How does a small protein hold on to a surface where charged and greasy side chains lie side by side? Covering the hydrocarbon is favorable, but every charge covered along with it gives up water and needs a partner in return. That is the problem posed by this site, formed by helices and strands of a peptidase from Pseudomonadota.

Target sequence: MLCGAGPAPADEDHLQARALVEAGVILPLERILDQVAAEHPGRVLEVEFEREQGRYVYEIELVDDRGRVWELEYDAENAKLLEKERED

The starting design is a minibinder of 77 residues: NPESEEERERKARIKAYLYPLINSLEIKFRAAGEKMARELEMVRELRKKVPNADLESLDKIDRSLYKLMLKYMKSQA

A model of the two together, with the target as the first chain:
């Protein structure tokens, strides 16, 4: 039986993101998701907040109307798409 | 125990973050009509809790709104 360590709690990431929105460093998540919906029709499966290479990003998984699963990376400061990658 | 000025300011900042989110979700769920009427009711109940919430309750409200936002996004396409 293999023991796996759990990931950091999602609550800490969300609360960190909220603190950054309050400080004016990043945009609110709902603004990011509105931009995602405008640019990539589909159903969002998961949202993760991360810090990568000195910037704050949201990783968003979504499934499009053809059933393809995509991972999107959005810059949290300006809502610009940084990367789009097929995940399935 | 008495609420510190720092705690009161912290609550105010969190509320200022939460109210626009609540407003946005209420509009979205109302536009979805009967399909998401339960979610509209949940947002309205969460709004009622905000004025008198302590910091822990504000965090719980935030997490509930976050889940509702994701539910909305999962229902679209």
């Amino acid at each position: 039986m293999l023991c796996g360590a759990g990931p950091a709690p999602a609550d800490e990431d969300h609360l960190q993101a909220r603190a950054l929105v309050e400080a004016g460093v990043i945009l609110p998540l709902e603004r990011i998701l509105d931009q995602v919906a405008a640019e990539h029709p589909g159903r969002v499966l998961e949202v993760e907040f991360e810090r990568e290479q000195g910037r704050y990003v949201y990783e968003i998984e979504l499934v499009d109307d053809r059933g393809r699963v995509w991972e999107l990376e959005y810059d949290a400061e300006n809502a610009k798409l940084l990367e789009k990658e097929r995940e399935d | 125990n008495p609420e510190s000025e720092e705690e009161r300011e912290r609550k105010a900042r969190i509320k200022a973050y939460l109210y626009p989110l609540i407003n946005s979700l209420e509009i979205k769920f109302r536009a979805a009509g009967e399909k998401m009427a339960r979610e509209l009711e949940m947002v309205r109940e969460l709004r009622k809790k905000v004025p008198n919430a302590d910091l822990e309750s504000l965090d719980k409200i935030d997490r509930s709104l976050y889940k509702l936002m994701l539910k909305y996004m999962k229902s679209q396409a």

The binder's first helix lies against target R18, V21, E22, E30 and D34. Its third helix runs from target D11, H14 and R18 across the hydrophobic L29, L33, V44 and V47. Each round makes one mutation in the reference, meaning the best design so far. All structures and outcomes here are computer predictions, and none comes from a laboratory measurement.

Problem: What happens with D59Q, which swaps an acid for a neutral amide in the binder's third helix?

Solution: The predicted loss is large. Binder D59 forms a salt bridge with target R18, and with glutamine in its place the model finds no reliable binding arrangement. An amide can accept hydrogen bonds but cannot balance a positive charge, which probably explains the loss. The starting design remains the reference.

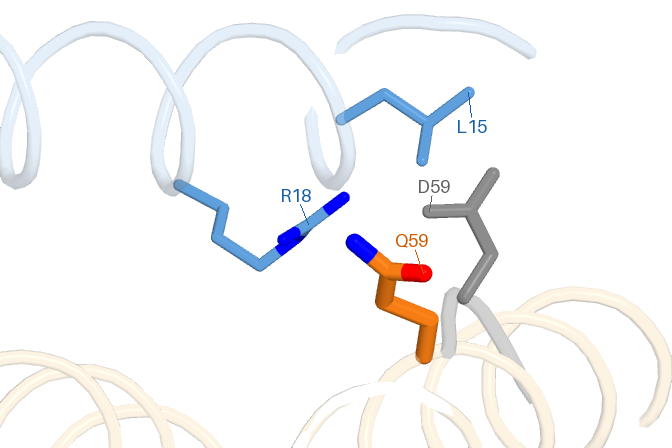
D59Q beside target L15 and R18, with the old side chain in gray, the new one in orange and target residues in blue. These views use one predicted model apiece and draw its polar contacts as dashes; a bond that most other predictions lack is treated as absent in the text.

Problem: How does the binder fare with I14T, a smaller and more polar residue in its first helix?

Solution: The mutation is predicted to be advantageous. Isoleucine packs against target R18, whereas threonine makes a hydrogen bond to it, and binder Y17 gains contact with target E22. A hydroxyl may be a better neighbor for the arginine than hydrocarbon alone. I14T is carried forward in the new reference.

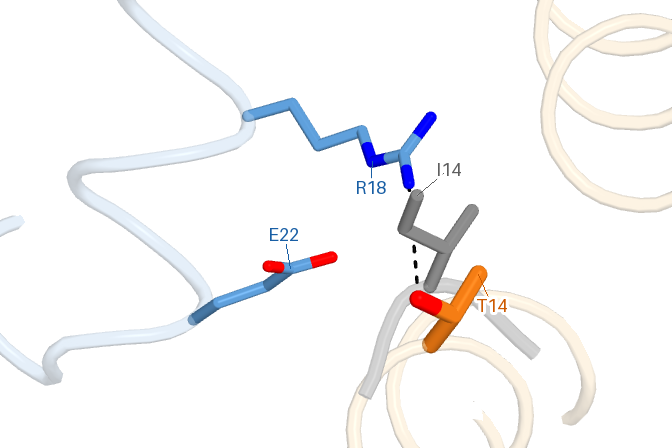
I14T with target R18 and E22.

Problem: Y66F removes a single hydroxyl from the third helix. Does it matter?

Solution: The predicted effect is strongly negative. Binder Y66 rests against target H14 and L29, but the phenylalanine variant cannot be placed on the target with confidence. The hydroxyl may suit the partly polar surroundings of the histidine, although the contacts show only packing and do not explain the loss. Tyrosine stays.

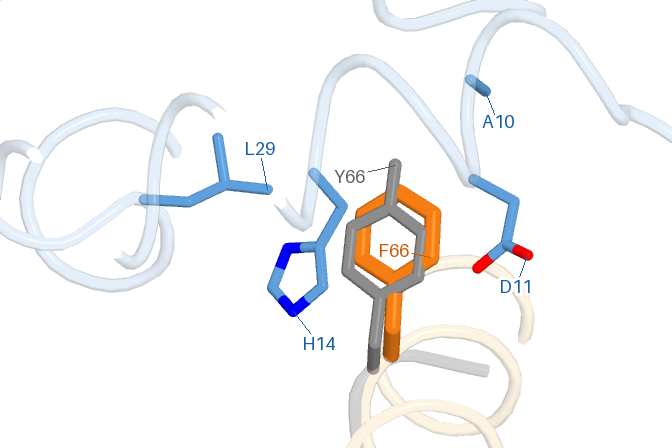
Y66F among target A10, D11, H14 and L29.

Problem: What does Y17H do, putting a smaller aromatic ring in the first helix?

Solution: It is predicted to be severely damaging. Binder Y17 lies across target R18, V21 and E22, and histidine leaves the complex without a dependable model. The shorter, more polar ring perhaps cannot reproduce the fit of tyrosine over the valine and its charged neighbors. The reference is unchanged.

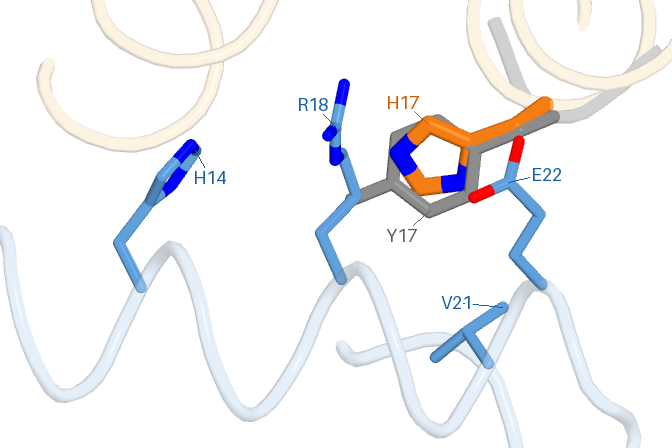
Y17H with target H14, R18, V21 and E22.

Problem: And if the same position takes a negative charge, through Y17D?

Solution: This variant is far inferior by the score, and its position on the target is uncertain. Aspartate could in principle pair with target R18, but it gives up the ring that covers V21 and would bring an acid near E22. Either cost may contribute, and the mutation is dropped.

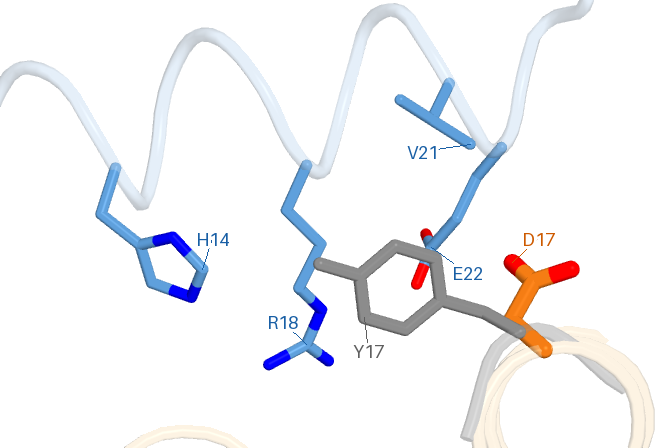
Y17D laid onto the earlier design's pose, with target H14, R18, V21 and E22.

Problem: Does D59Q behave differently now that the binder carries T14?

Solution: No, the predicted effect is again strongly negative. The reference has the salt bridge from D59 to target R18, while the variant has no convincing bound structure. The threonine introduced near that arginine apparently cannot make up for the missing charge.

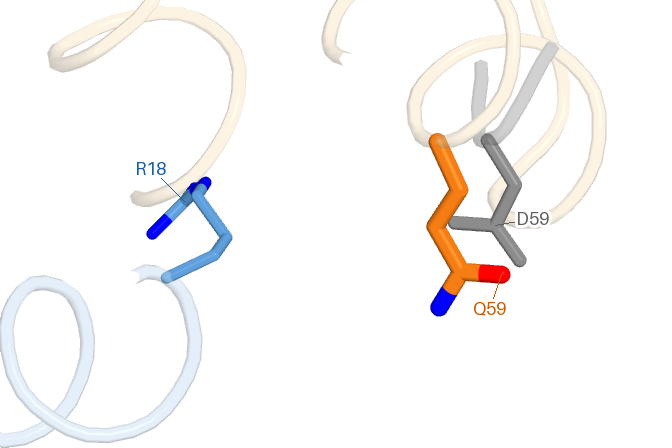
D59Q with target R18.

Problem: What about D59S, which offers a short side chain and a hydroxyl?

Solution: It too brings a large predicted loss, with no trustworthy model of the complex. Serine and glutamine differ in size, yet neither can form the salt bridge with target R18. The simplest inference is that this position needs its negative charge, and D59 is kept.

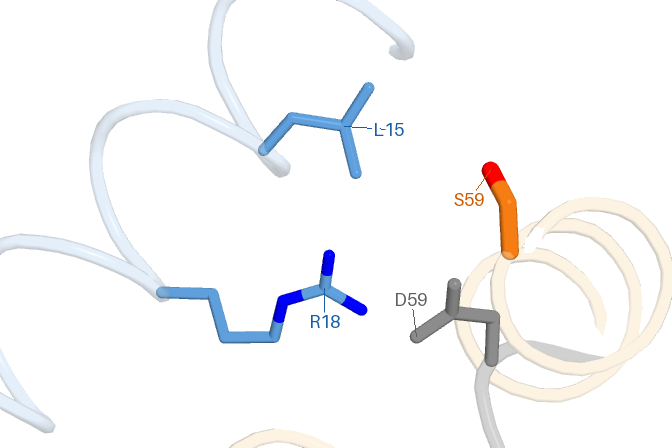
D59S beside target L15 and R18.

Problem: K74S shortens a lysine near the end of the third helix. What follows?

Solution: The variant is superior by the score. Binder K74 only grazes target R43, V44 and L45, and serine stays in light contact with R43 and V44. Removing a positive charge near R43 may relieve some repulsion, but such faint contacts do not establish the cause. The reference now carries I14T and K74S.

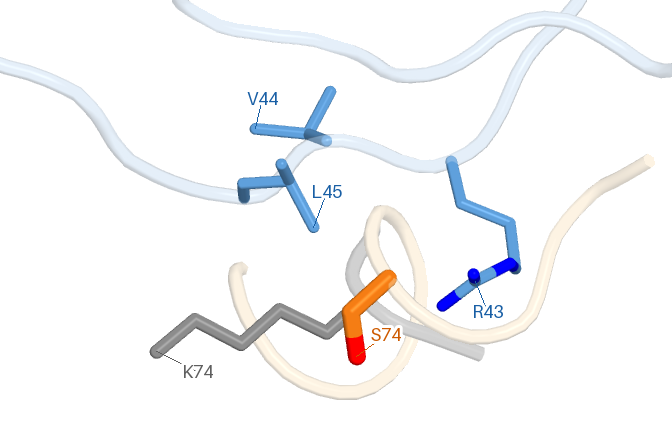
K74S with target R43, V44 and L45.

Problem: How does the first helix respond to K28F, an aromatic ring in place of a charge?

Solution: The mutation is predicted to be very damaging. Binder K28 forms a salt bridge with target D34, and the phenylalanine variant settles into no credible binding position. A nonpolar ring cannot compensate a carboxylate, so the loss of that pairing is a likely cause. Lysine is retained.

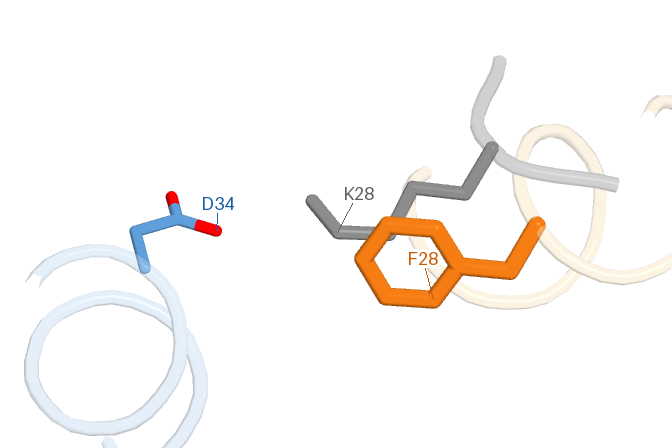
K28F beside target D34.

Problem: Can a flexible hydrophobic chain serve in the first helix, as in Y17M?

Solution: The predicted loss is large. The tyrosine's packing on target R18, V21 and E22 gives way to a complex that cannot be modelled reliably. Methionine has neither a flat ring nor a hydroxyl, and its hydrophobicity alone seems insufficient here. The reference stands.

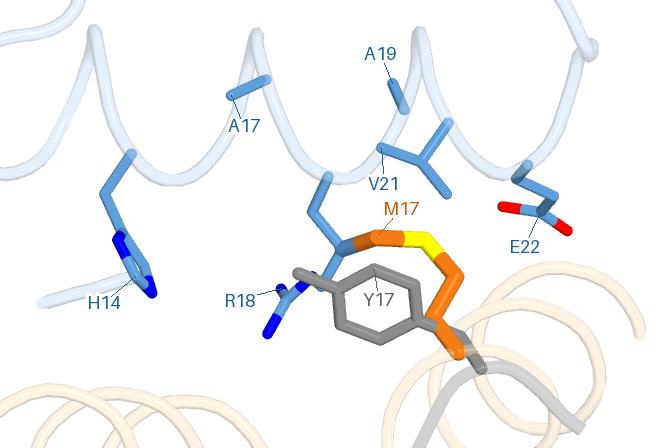
Y17M among target H14, A17, R18, A19, V21 and E22.

Problem: What is the effect of L21Y, which enlarges a side chain in the first helix?

Solution: The predicted effect is strongly negative. Binder L21 packs against target E30, whereas tyrosine merely brushes L29. Binder M69, in the third helix, also loses its packing on L29. The bulky ring may crowd this region and disturb its neighbors, and the mutation is discarded.

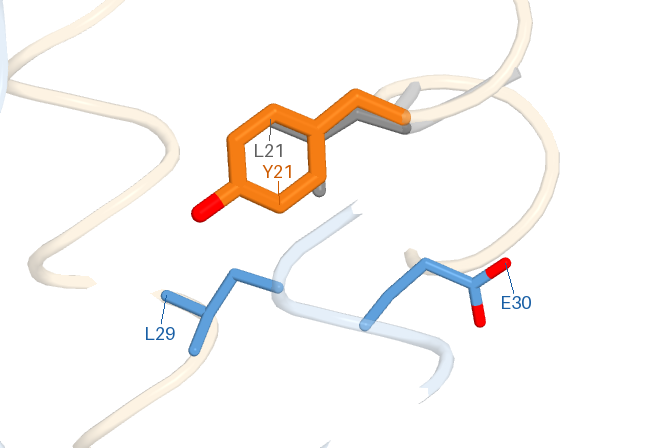
L21Y with target L29 and E30.

Problem: D62W brings the largest side chain into the third helix. How does the design fare?

Solution: It is far inferior by the score. Binder D62 hydrogen-bonds to target H14, forms a salt bridge with R18 and packs against both. With tryptophan, no binding arrangement is predicted with confidence. Lost charge, lost hydrogen bonding and added bulk could each be responsible, and this round cannot separate them. D62 stays.

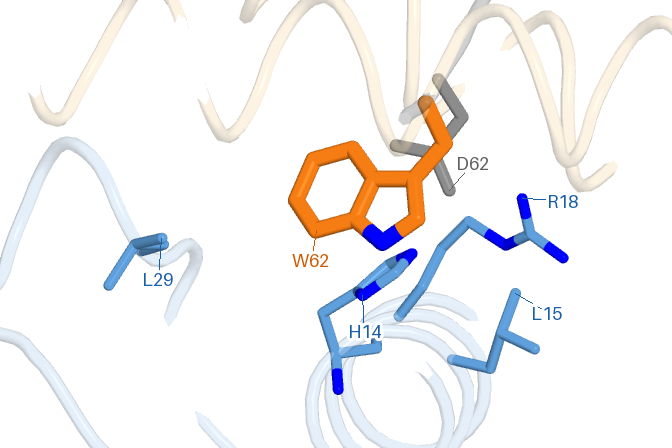
D62W among target H14, L15, R18 and L29.

Problem: What happens with Y17F, which keeps the ring and removes its hydroxyl?

Solution: Even this mutation is predicted to be severely damaging, and the binder's placement becomes uncertain. Phenylalanine should be able to cover target R18, V21 and E22 much as tyrosine does. Taken with histidine, aspartate and methionine, it suggests that the position needs both the ring and its polar tip, although no hydrogen bond from Y17 is seen to account for this. Tyrosine is kept.

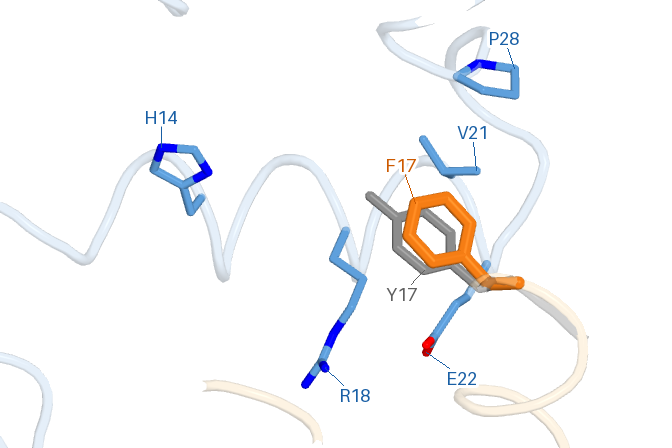
Y17F with target H14, R18, V21, E22 and P28.

Problem: M73Y replaces a flexible chain with a phenol ring late in the third helix. What is the result?

Solution: The predicted gain is large. Binder M73 packs against target L33 and V44 and shares a backbone-to-backbone hydrogen bond with V44. Tyrosine preserves all of this, adds packing on D34, and makes hydrogen bonds to D34 and the backbone of E30. It appears well suited to this boundary, with a ring for the hydrophobic residues and a hydroxyl for the polar groups beyond. M73Y joins I14T and K74S in the reference.

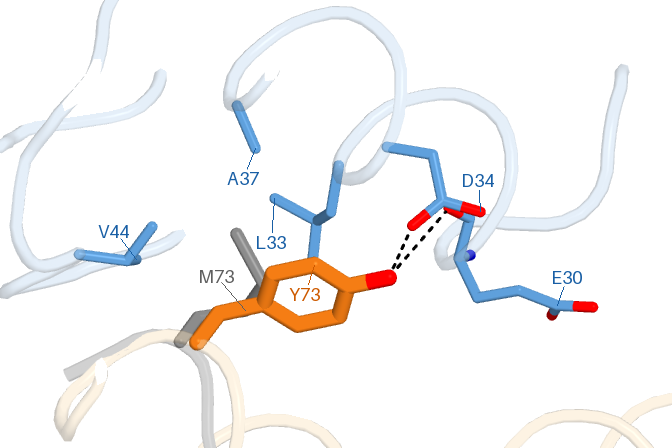
M73Y among target E30, L33, D34, A37 and V44.

Problem: What does a proline do in the first helix, introduced by L21P?

Solution: It is predicted to be tolerated, with essentially no change. The leucine's packing on target E30 dwindles to a light touch, while binder Y73 trades its hydrogen bond to the E30 backbone for packing on that residue. Proline often strains helices, but compared with L21Y, this result suggests that the position accepts a compact residue more readily than a bulky one. The reference keeps L21.

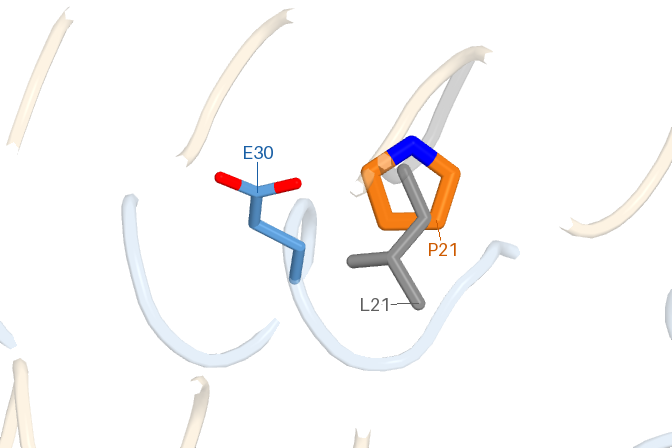
L21P beside target E30.

Problem: K28R exchanges one positive side chain for another. Are they equivalent?

Solution: No, arginine is inferior by the score, though less drastically than phenylalanine. The salt bridge with target D34 survives, but binder L21 loses its packing on E30. The broader guanidinium group may shift the local fit, so shape seems to count as well as charge. K28 remains.

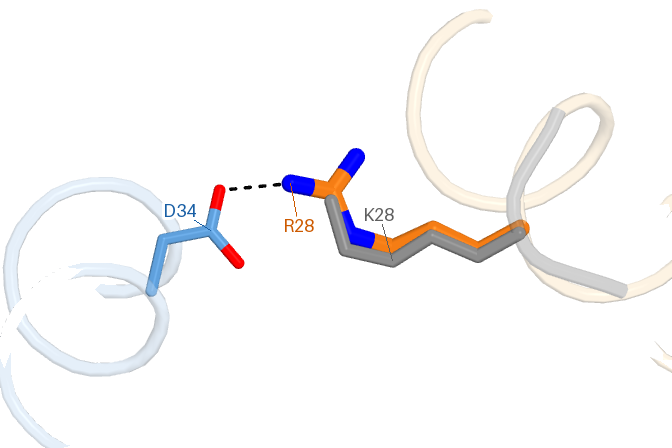
K28R with target D34.

Problem: How does the same exchange play out in the third helix, as K67R?

Solution: The predicted effect is neutral. Neither lysine nor arginine keeps a lasting contact with the target, which probably explains the indifference. The mutation is not adopted.

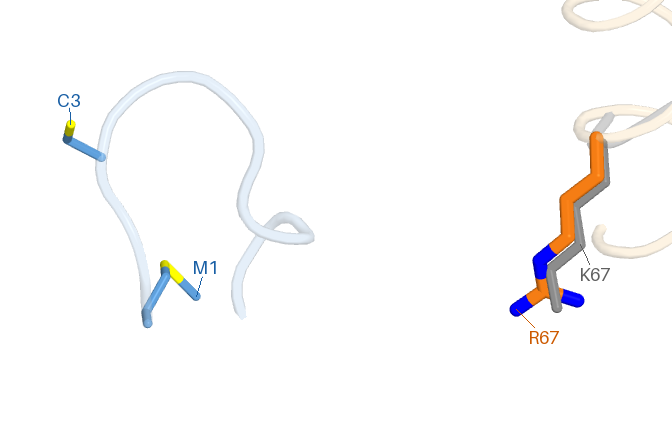
K67R with target M1 and C3.

The best design overall carries I14T, K74S and M73Y. It is far superior to the start by the score, and its interface is predicted with confidence.

Final sequence: NPESEEERERKARTKAYLYPLINSLEIKFRAAGEKMARELEMVRELRKKVPNADLESLDKIDRSLYKLMLKYYSSQA

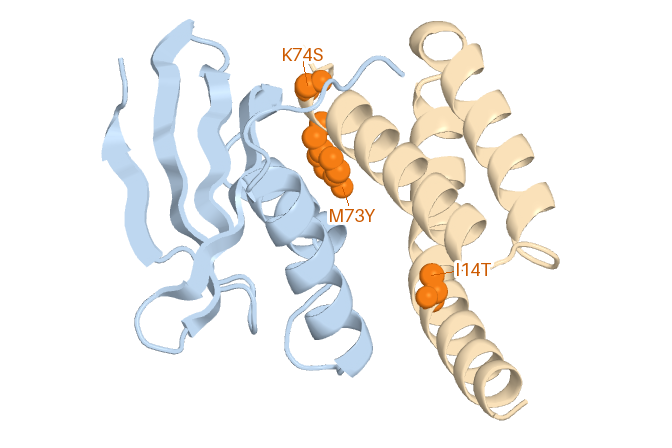
The final complex, with the target in pale blue, the binder in pale orange and the side chains that differ from the start as orange spheres.

What, then, does this target want from a binder? The predictions favor matched charges: aspartates at binder positions 59 and 62 for target R18, with D62 also hydrogen-bonding to H14, and lysine at 28 for target D34. They favor tyrosines where hydrophobic and polar surfaces meet: Y17 over target R18, V21 and E22, Y66 on H14 and L29, and Y73 reaching from L33 and V44 to E30 and D34. Binder M69 and L70 cover target L29, L33 and V47, though no round tests them.

At the margins, the predictions prefer small polar residues, serine at 74 and threonine at 14, although the threonine's hydrogen bond is not among the final design's main contacts. They argue against removing the charge at 28, 59 or 62, substituting arginine at 28, adding bulk at 21, or replacing the tyrosine at 17 or 66, even with phenylalanine.